Tuning a minibinder against the putative nitrogen fixation protein NifT

The binder covers a patch of β-strands on NifT from Gammaproteobacteria, together with a short adjoining helical turn that carries a pair of lysines. The binder itself is a 91-residue miniprotein.

Target sequence: MANIILRQRADGMHCYIAKKDLEAKVTFLEFDRPDYWGGRIELESGQDWFIAPLTARPAFPVTLRAKKCES

Starting binder sequence: SEKVFILYNKRMDTFIIIRMTRLSKDERLFLIYRYDSNGKFLVYEKLEAFLIGGEWLIKDEDGEFVENGIVKAVLENPKRLKELGVEILSQ

Modelled complex:
Amino acid sequence: MANIILRQRADGMHCYIAKKDLEAKVTFLEFDRPDYWGGRIELESGQDWFIAPLTARPAFPVTLRAKKCES
Amino acid sequence: SEKVFILYNKRMDTFIIIRMTRLSKDERLFLIYRYDSNGKFLVYEKLEAFLIGGEWLIKDEDGEFVENGIVKAVLENPKRLKELGVEILSQ
Repeated sequence: MANIILRQRADGMHCYIAKKDLEAKVTFLEFDRPDYWGGRIELESGQDWFIAPLTARPAFPVTLRAKKCES
Repeated sequence: SEKVFILYNKRMDTFIIIRMTRLSKDERLFLIYRYDSNGKFLVYEKLEAFLIGGEWLIKDEDGEFVENGIVKAVLENPKRLKELGVEILSQ
């Protein structure tokens, strides 16, 4: 599990993995609905992470717990 | 002993407070607090660093090794923070 910060930038959504000091652009988000948001996120770094789905789209920036997906 | 760094990350537009405690000649404890540009708290991290074979290695709270450029720079040469887009406001 890791703390991530998601934020909107001019060129799209970015993910920051705090313990790794690693920032990468989000290239895919599994659920992006007003009433169901989260799931698998894919980063341009090649890493995949999982956010337990929320019942509403959060306000950004948002700090969430995420689990790294093994490939 | 404890050293405190107050940093500004220009790329992330965040402020960072790092409290580094020397636990031994080969061990450092890092408490890291990040805030957005308005001063809103974003996240807290606790990391430990170990000097092994002439290299600082960093572990998270779960004991997993992690790469962290800011912590590595603070340990080895804080002047390299500028290369990461991080300004030292106080140390």

In the starting model, the binder's fourth strand lies against target N3, I5, A18 and T63. Binder R11 and M12 reach from a loop toward target R7, R9, Y16 and E23, while several residues between binder D60 and I70 gather around target K19, K20 and D21. All structures and mutation effects here are computed predictions, not measurements.

Each candidate is made from the best design so far, called the working design, and is compared with it. Residues belong to the binder unless marked as the target's.

1. D60V replaces a loop aspartate that rests against target K19 and forms a salt bridge with it. The mutation is predicted to yield a looser binder and is set aside. Valine still touches the lysine but cannot pair with its charge. D62 and E64 form salt bridges to target K19 instead, apparently without making up the loss.

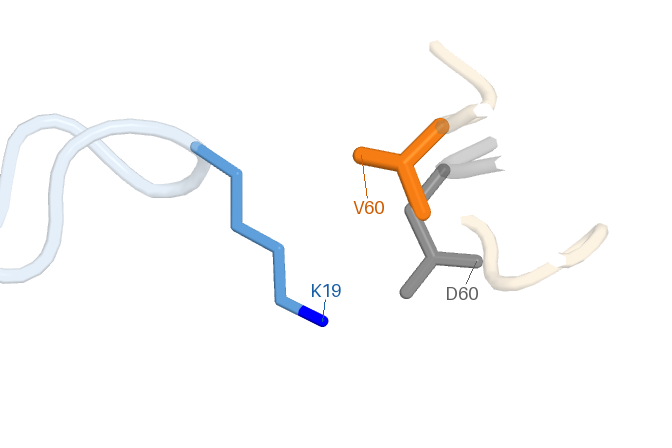
D60V beside target K19, with the old side chain in gray, the new one in orange and the target in blue. These views use one predicted model apiece and draw its polar contacts as dashes; the description keeps to bonds found in a majority of the models.

2. E45H changes a fourth-strand glutamate that hydrogen bonds to target N3 and lies against target A18 and K19. Placed in the working design, it shifts predicted binding very unfavorably. The binder no longer has a reliable position on the target. A rigid, largely neutral ring probably cannot reproduce glutamate's reach or its charge beside a lysine.

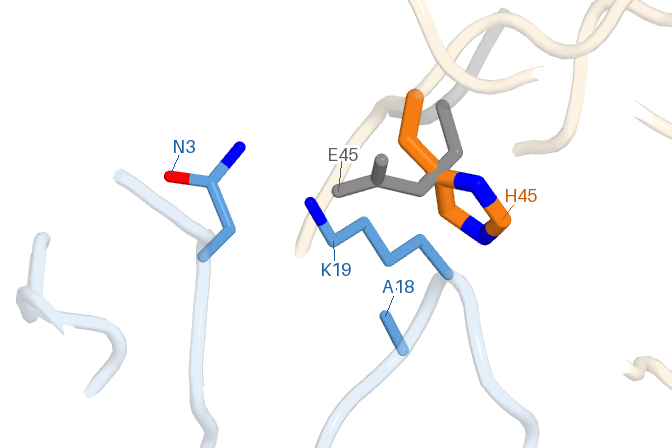
E45H with target N3, A18 and K19.

3. V66E+N68D alters a loop where V66 touches target K19, while N68 hydrogen bonds to that lysine's backbone and contacts target K20. Relative to the working design, the pair weakens the modelled association. E66 forms salt bridges with both lysines, but D68 only grazes target K19, and R11 loses its backbone hydrogen bonds to target R7 and R9. Aspartate lacks asparagine's side-chain hydrogen bond donor, which may outweigh the added charge pairing, although neither mutation is tested alone.

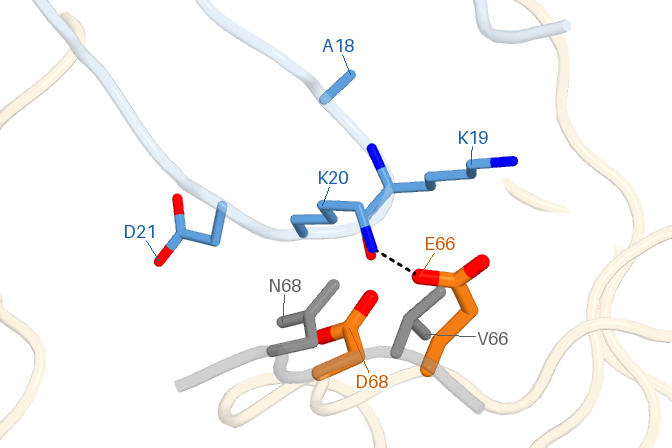
V66E+N68D with target A18, K19, K20 and D21.

4. E45N puts a shorter, neutral amide in place of the glutamate that meets target N3, A18 and K19. With it in place, the binder is predicted to underperform the working design by a wide margin, and no dependable complex emerges. The ability to hydrogen bond seems insufficient here without glutamate's length or charge.

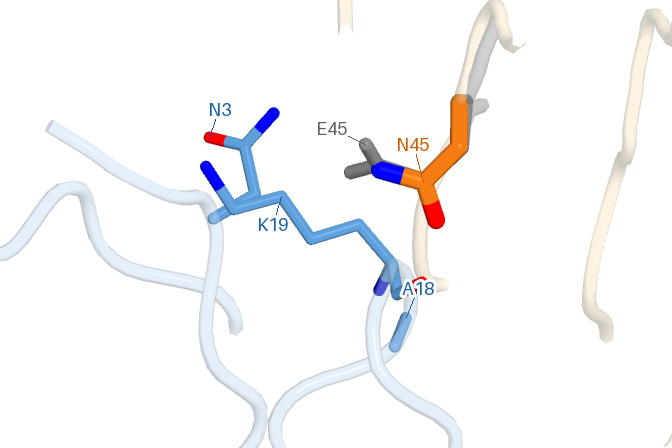
E45N with target N3, A18 and K19.

5. I70H changes a first-helix residue that leans on target D21 and hydrogen bonds to it through the backbone. As a result, much predicted affinity is lost. The binder's placement is too uncertain to show new contacts, but a polar ring may fit poorly where an aliphatic chain sat.

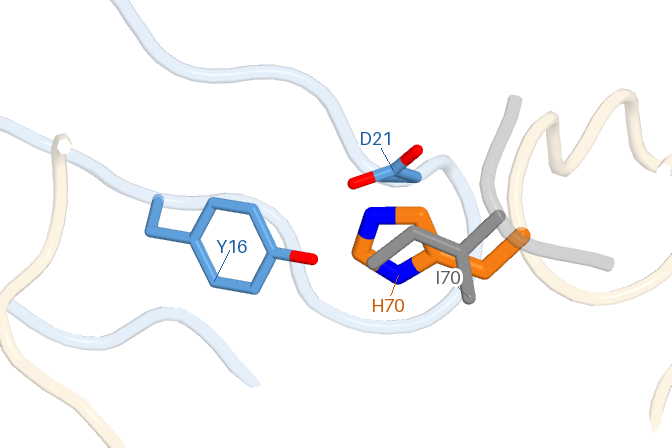
I70H with target Y16 and D21.

6. I70N exchanges the same isoleucine, next to target D21, for a small amide. Following the mutation, computed binding is reduced. Asparagine touches and hydrogen bonds to target D21, but the original backbone bond is gone, and R11 and M12 each give up contact with target R7. The polar side chain may draw the binder into a less favorable seat.

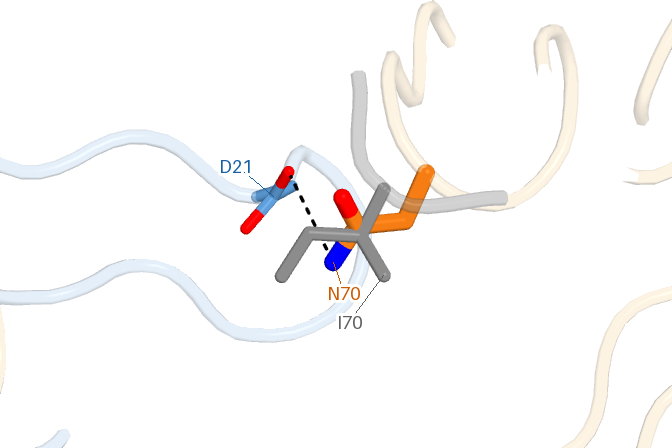
I70N beside target D21.

7. L42E+N68L changes a strand leucine that contacts target I5 and makes a backbone hydrogen bond to target T63, along with the asparagine bonded to the backbone of target K19. The pair is expected to yield a far looser binder, and the model finds no settled arrangement. Either a charge against hydrophobic target I5 or the loss of the amide could be responsible.

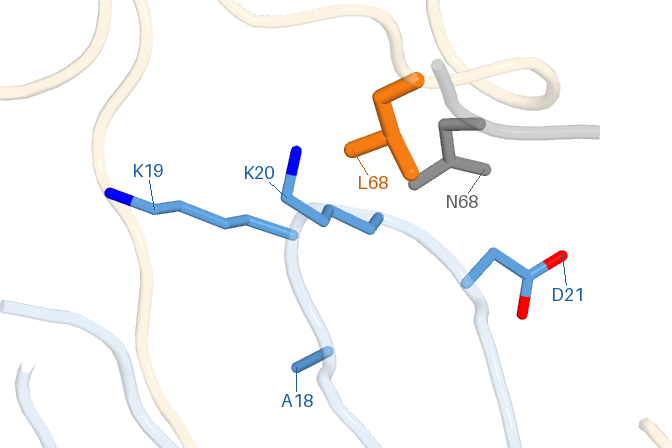
N68L with target A18, K19, K20 and D21.

8. I70K places a long, positive side chain where isoleucine meets target D21. It leaves predicted binding about where it was, so the working design keeps I70. Lysine preserves the packing and backbone bond and adds a salt bridge to target D21, while R11 trades its bond to target R7 for a salt bridge with target E23. Lysine's aliphatic stem may stand in for isoleucine as histidine and asparagine cannot, with the charge pairs bringing no net benefit.

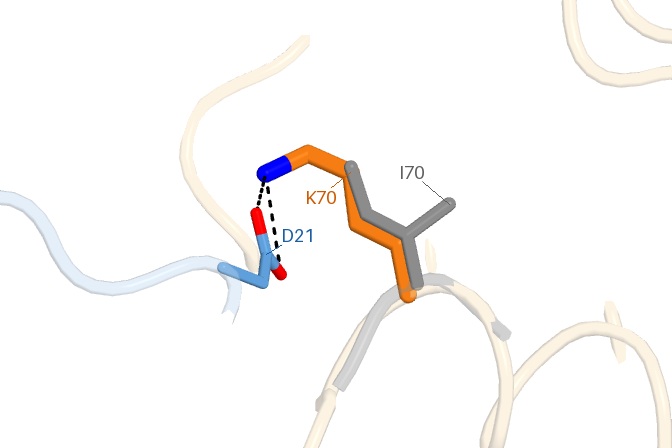
I70K beside target D21.

9. L47F enlarges a fourth-strand leucine that only brushes target K19. Relative to the working design, it greatly weakens the predicted association, leaving no trustworthy docking. So marginal a contact does not explain the result, though the ring might crowd neighboring binder residues.

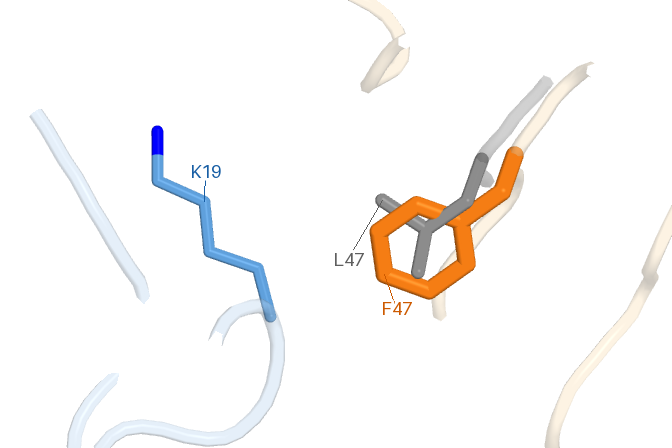
L47F beside target K19.

10. M12S+E45L shortens the loop methionine lying across target R7, Y16 and E23, and replaces the glutamate bonded to target N3. With both in place, the binder appears in the model to underperform the working design. S12 keeps the backbone bond to target R7 but loses methionine's packing. L45 still contacts target A18 and K19 but cannot hydrogen bond to target N3. Either loss could account for the decline.

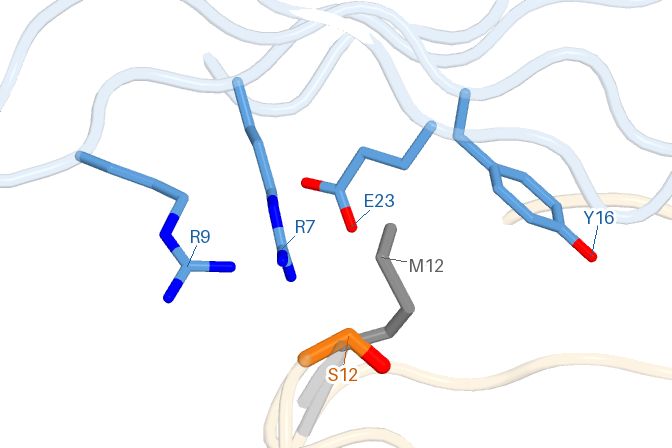
M12S with target R7, R9, Y16 and E23.

11. R11L+E67P changes the arginine whose backbone bonds to target R7 and R9, and a loop glutamate at the fringe of target K19 and K20. The result is a large loss of predicted affinity, with no well-defined complex. Proline may distort the loop between V66 and N68, or leucine may suit its polar surroundings poorly; the effects cannot be separated.

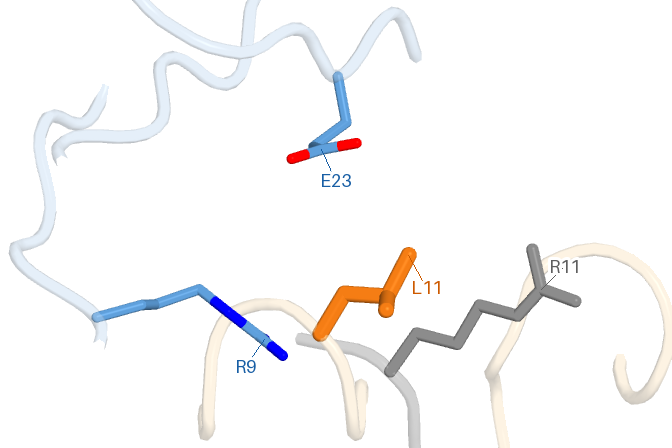
R11L with target R9 and E23.

12. M12A+V43Y trims the methionine that covers target R7, Y16 and E23, and enlarges a strand valine nestled among target N3, A18 and T63. Following these mutations, modelled binding is sharply reduced, and the binder cannot be placed with confidence. Alanine probably gives up packing, while tyrosine may be too large for the valine's niche.

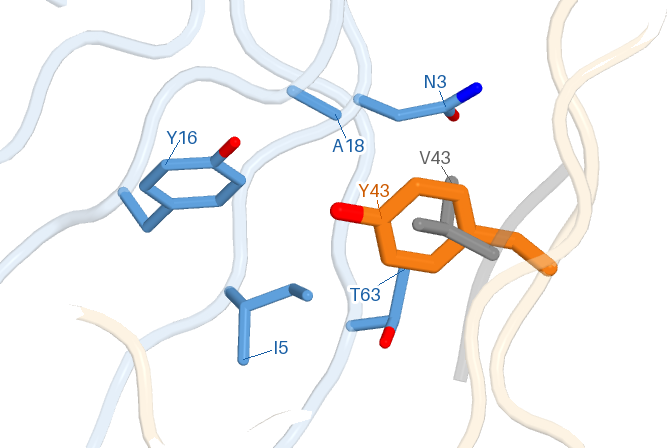
V43Y laid onto the working design's pose, with target N3, I5, Y16, A18 and T63.

13. E45K+D60P replaces two acidic residues that touch target K19, the first also bonded to target N3 and the second salt-bridged to the lysine. Applied to this binder, the pair yields much looser predicted binding and no reliable interface. K45 could repel the target lysine, while proline removes a counter-charge and may strain its loop.

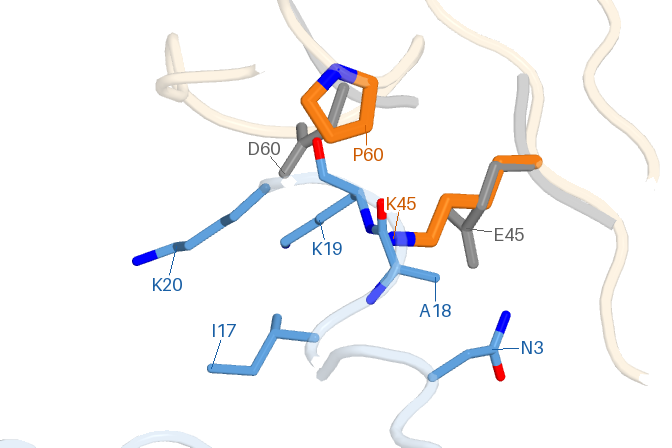
E45K+D60P laid onto the working design's pose, with target N3, A18, K19 and K20.

14. N68R replaces the loop asparagine that bonds to the backbone of target K19 and touches target K20. It shifts computed binding very unfavorably, and the binder's position becomes uncertain. A long, positive side chain is probably a poor substitute for a compact amide so near the target's lysines.

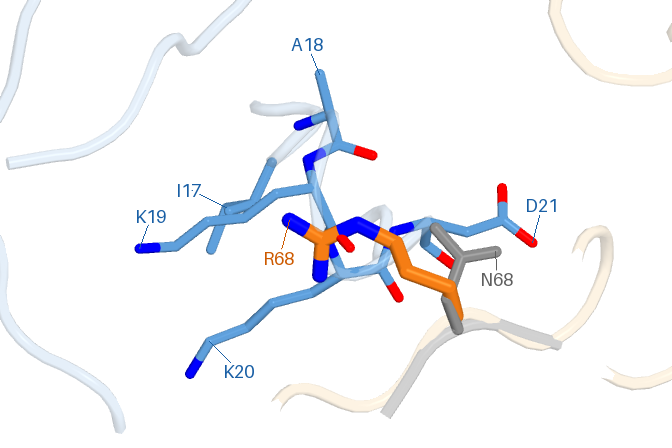
N68R laid onto the working design's pose, with target A18, K19, K20 and D21.

15. G85D adds an acidic side chain at a loop glycine that has no consistent contact with the target. Relative to the working design, it strengthens the predicted association and is carried forward. D85 makes no consistent contact either, although E45 now packs against target N3. The benefit may be indirect, through loop shape or overall charge, but the contacts do not establish a cause.

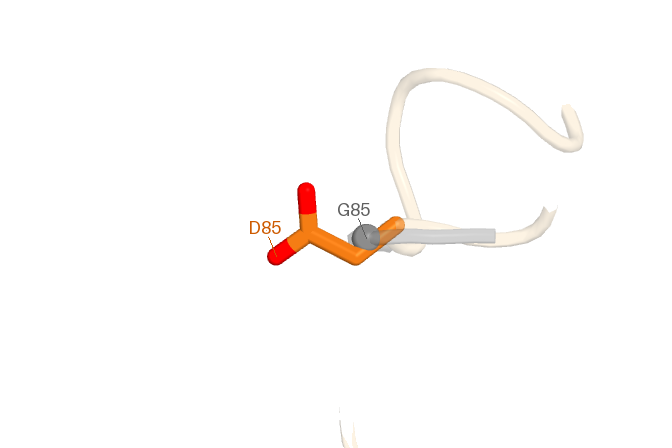
G85D, with no target residue near enough to be drawn.

16. R11N replaces a loop arginine that, in the new working design, forms a salt bridge with target D21. With it in place, the binder is expected to underperform that design, so R11 stays. N11 makes backbone hydrogen bonds to target R7 and R9, but the salt bridge disappears, as does the packing of E45 against target N3. Arginine's charge and reach seem to be worth more than those backbone bonds.

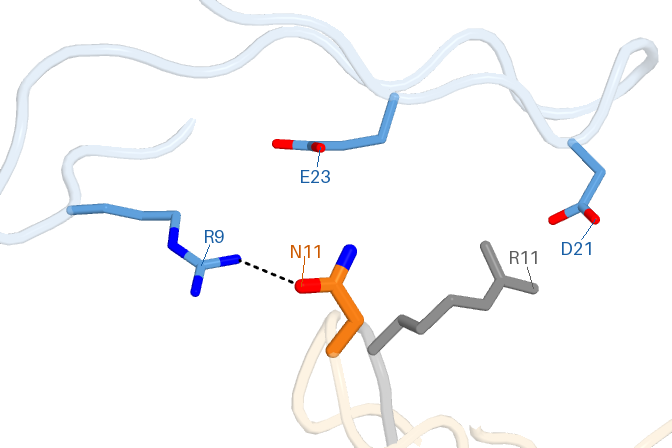
R11N with target R9, D21 and E23.

17. V43E+N68H changes the valine among target N3, A18 and T63, and the asparagine beside target K19 and K20. As a result, predicted affinity falls steeply, and no credible binding mode remains. Burying a carboxylate in the valine's niche is likely to be costly, and histidine may miss the backbone bond that asparagine makes.

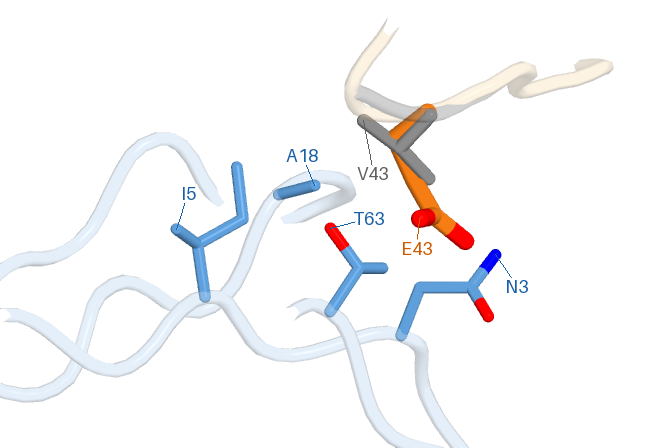
V43E laid onto the working design's pose, with target N3, I5, A18 and T63.

18. M20L+R34I changes a second-strand methionine with no lasting target contact, and a third-strand arginine that lies against target Y16 and hydrogen bonds to it and to the backbone of target A18. Following these mutations, predicted binding is enhanced, and both are kept. L20 stays clear of the target and I34 only skims target Y16 and A18, so their contacts do not explain the gain. Isoleucine may stabilize the strand or spare the interface a partly buried charge, or leucine may improve the binder's own packing. Neither can be credited alone.

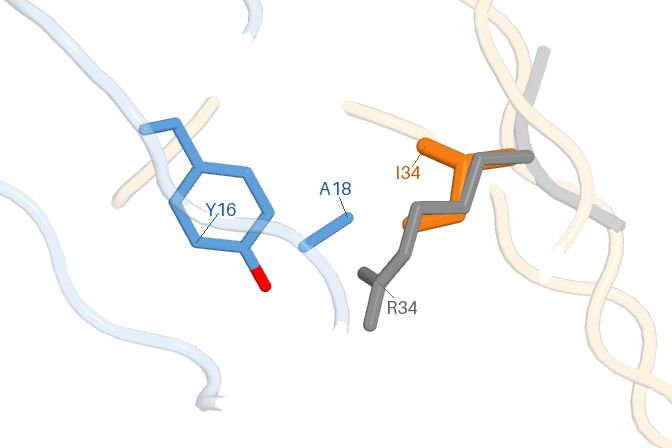
R34I with target Y16 and A18.

The best design overall carries M20L+R34I+G85D. It is predicted to bind far better than the starting design, and its interface is modelled with confidence.

Final binder sequence: SEKVFILYNKRMDTFIIIRLTRLSKDERLFLIYIYDSNGKFLVYEKLEAFLIGGEWLIKDEDGEFVENGIVKAVLENPKRLKELDVEILSQ

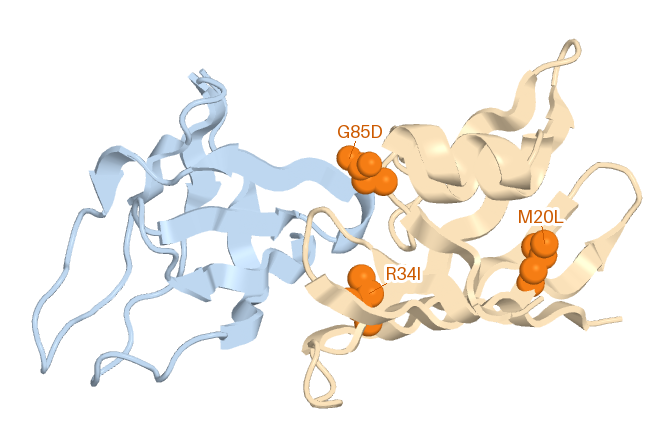
The whole final complex, with the target in pale blue, the binder in pale orange and the side chains of M20L+R34I+G85D as orange spheres.

The predictions favor a binder whose fourth strand carries the center of the interface. That means a hydrophobic L42 against target I5, a compact V43 among target N3, A18 and T63, and a glutamate at 45 reaching target N3 and K19. Backbone hydrogen bonds from L42 to target T63 and from Y44 to target N3 align the strand. Around target K19 and K20, the favored residues are an acidic D60, a nonpolar V66 and a small hydrogen bond donor, N68. Elsewhere, a long M12 spans target R7, Y16 and E23, a positive R11 pairs with target D21, and position 70 takes a side chain with an aliphatic portion, isoleucine or lysine.

The predictions disfavor rings at 45, 47 and 70, asparagine at 11, 45 and 70, arginine at 68 and valine in place of the acid at 60. Paired mutations also caution, less conclusively, against acids at 42 or 43, bulk at 43, a positive charge at 45, and proline in the loops around target K19. Added salt bridges do not reliably help. The computed gains come from keeping the central contacts intact while changing residues beside or away from them.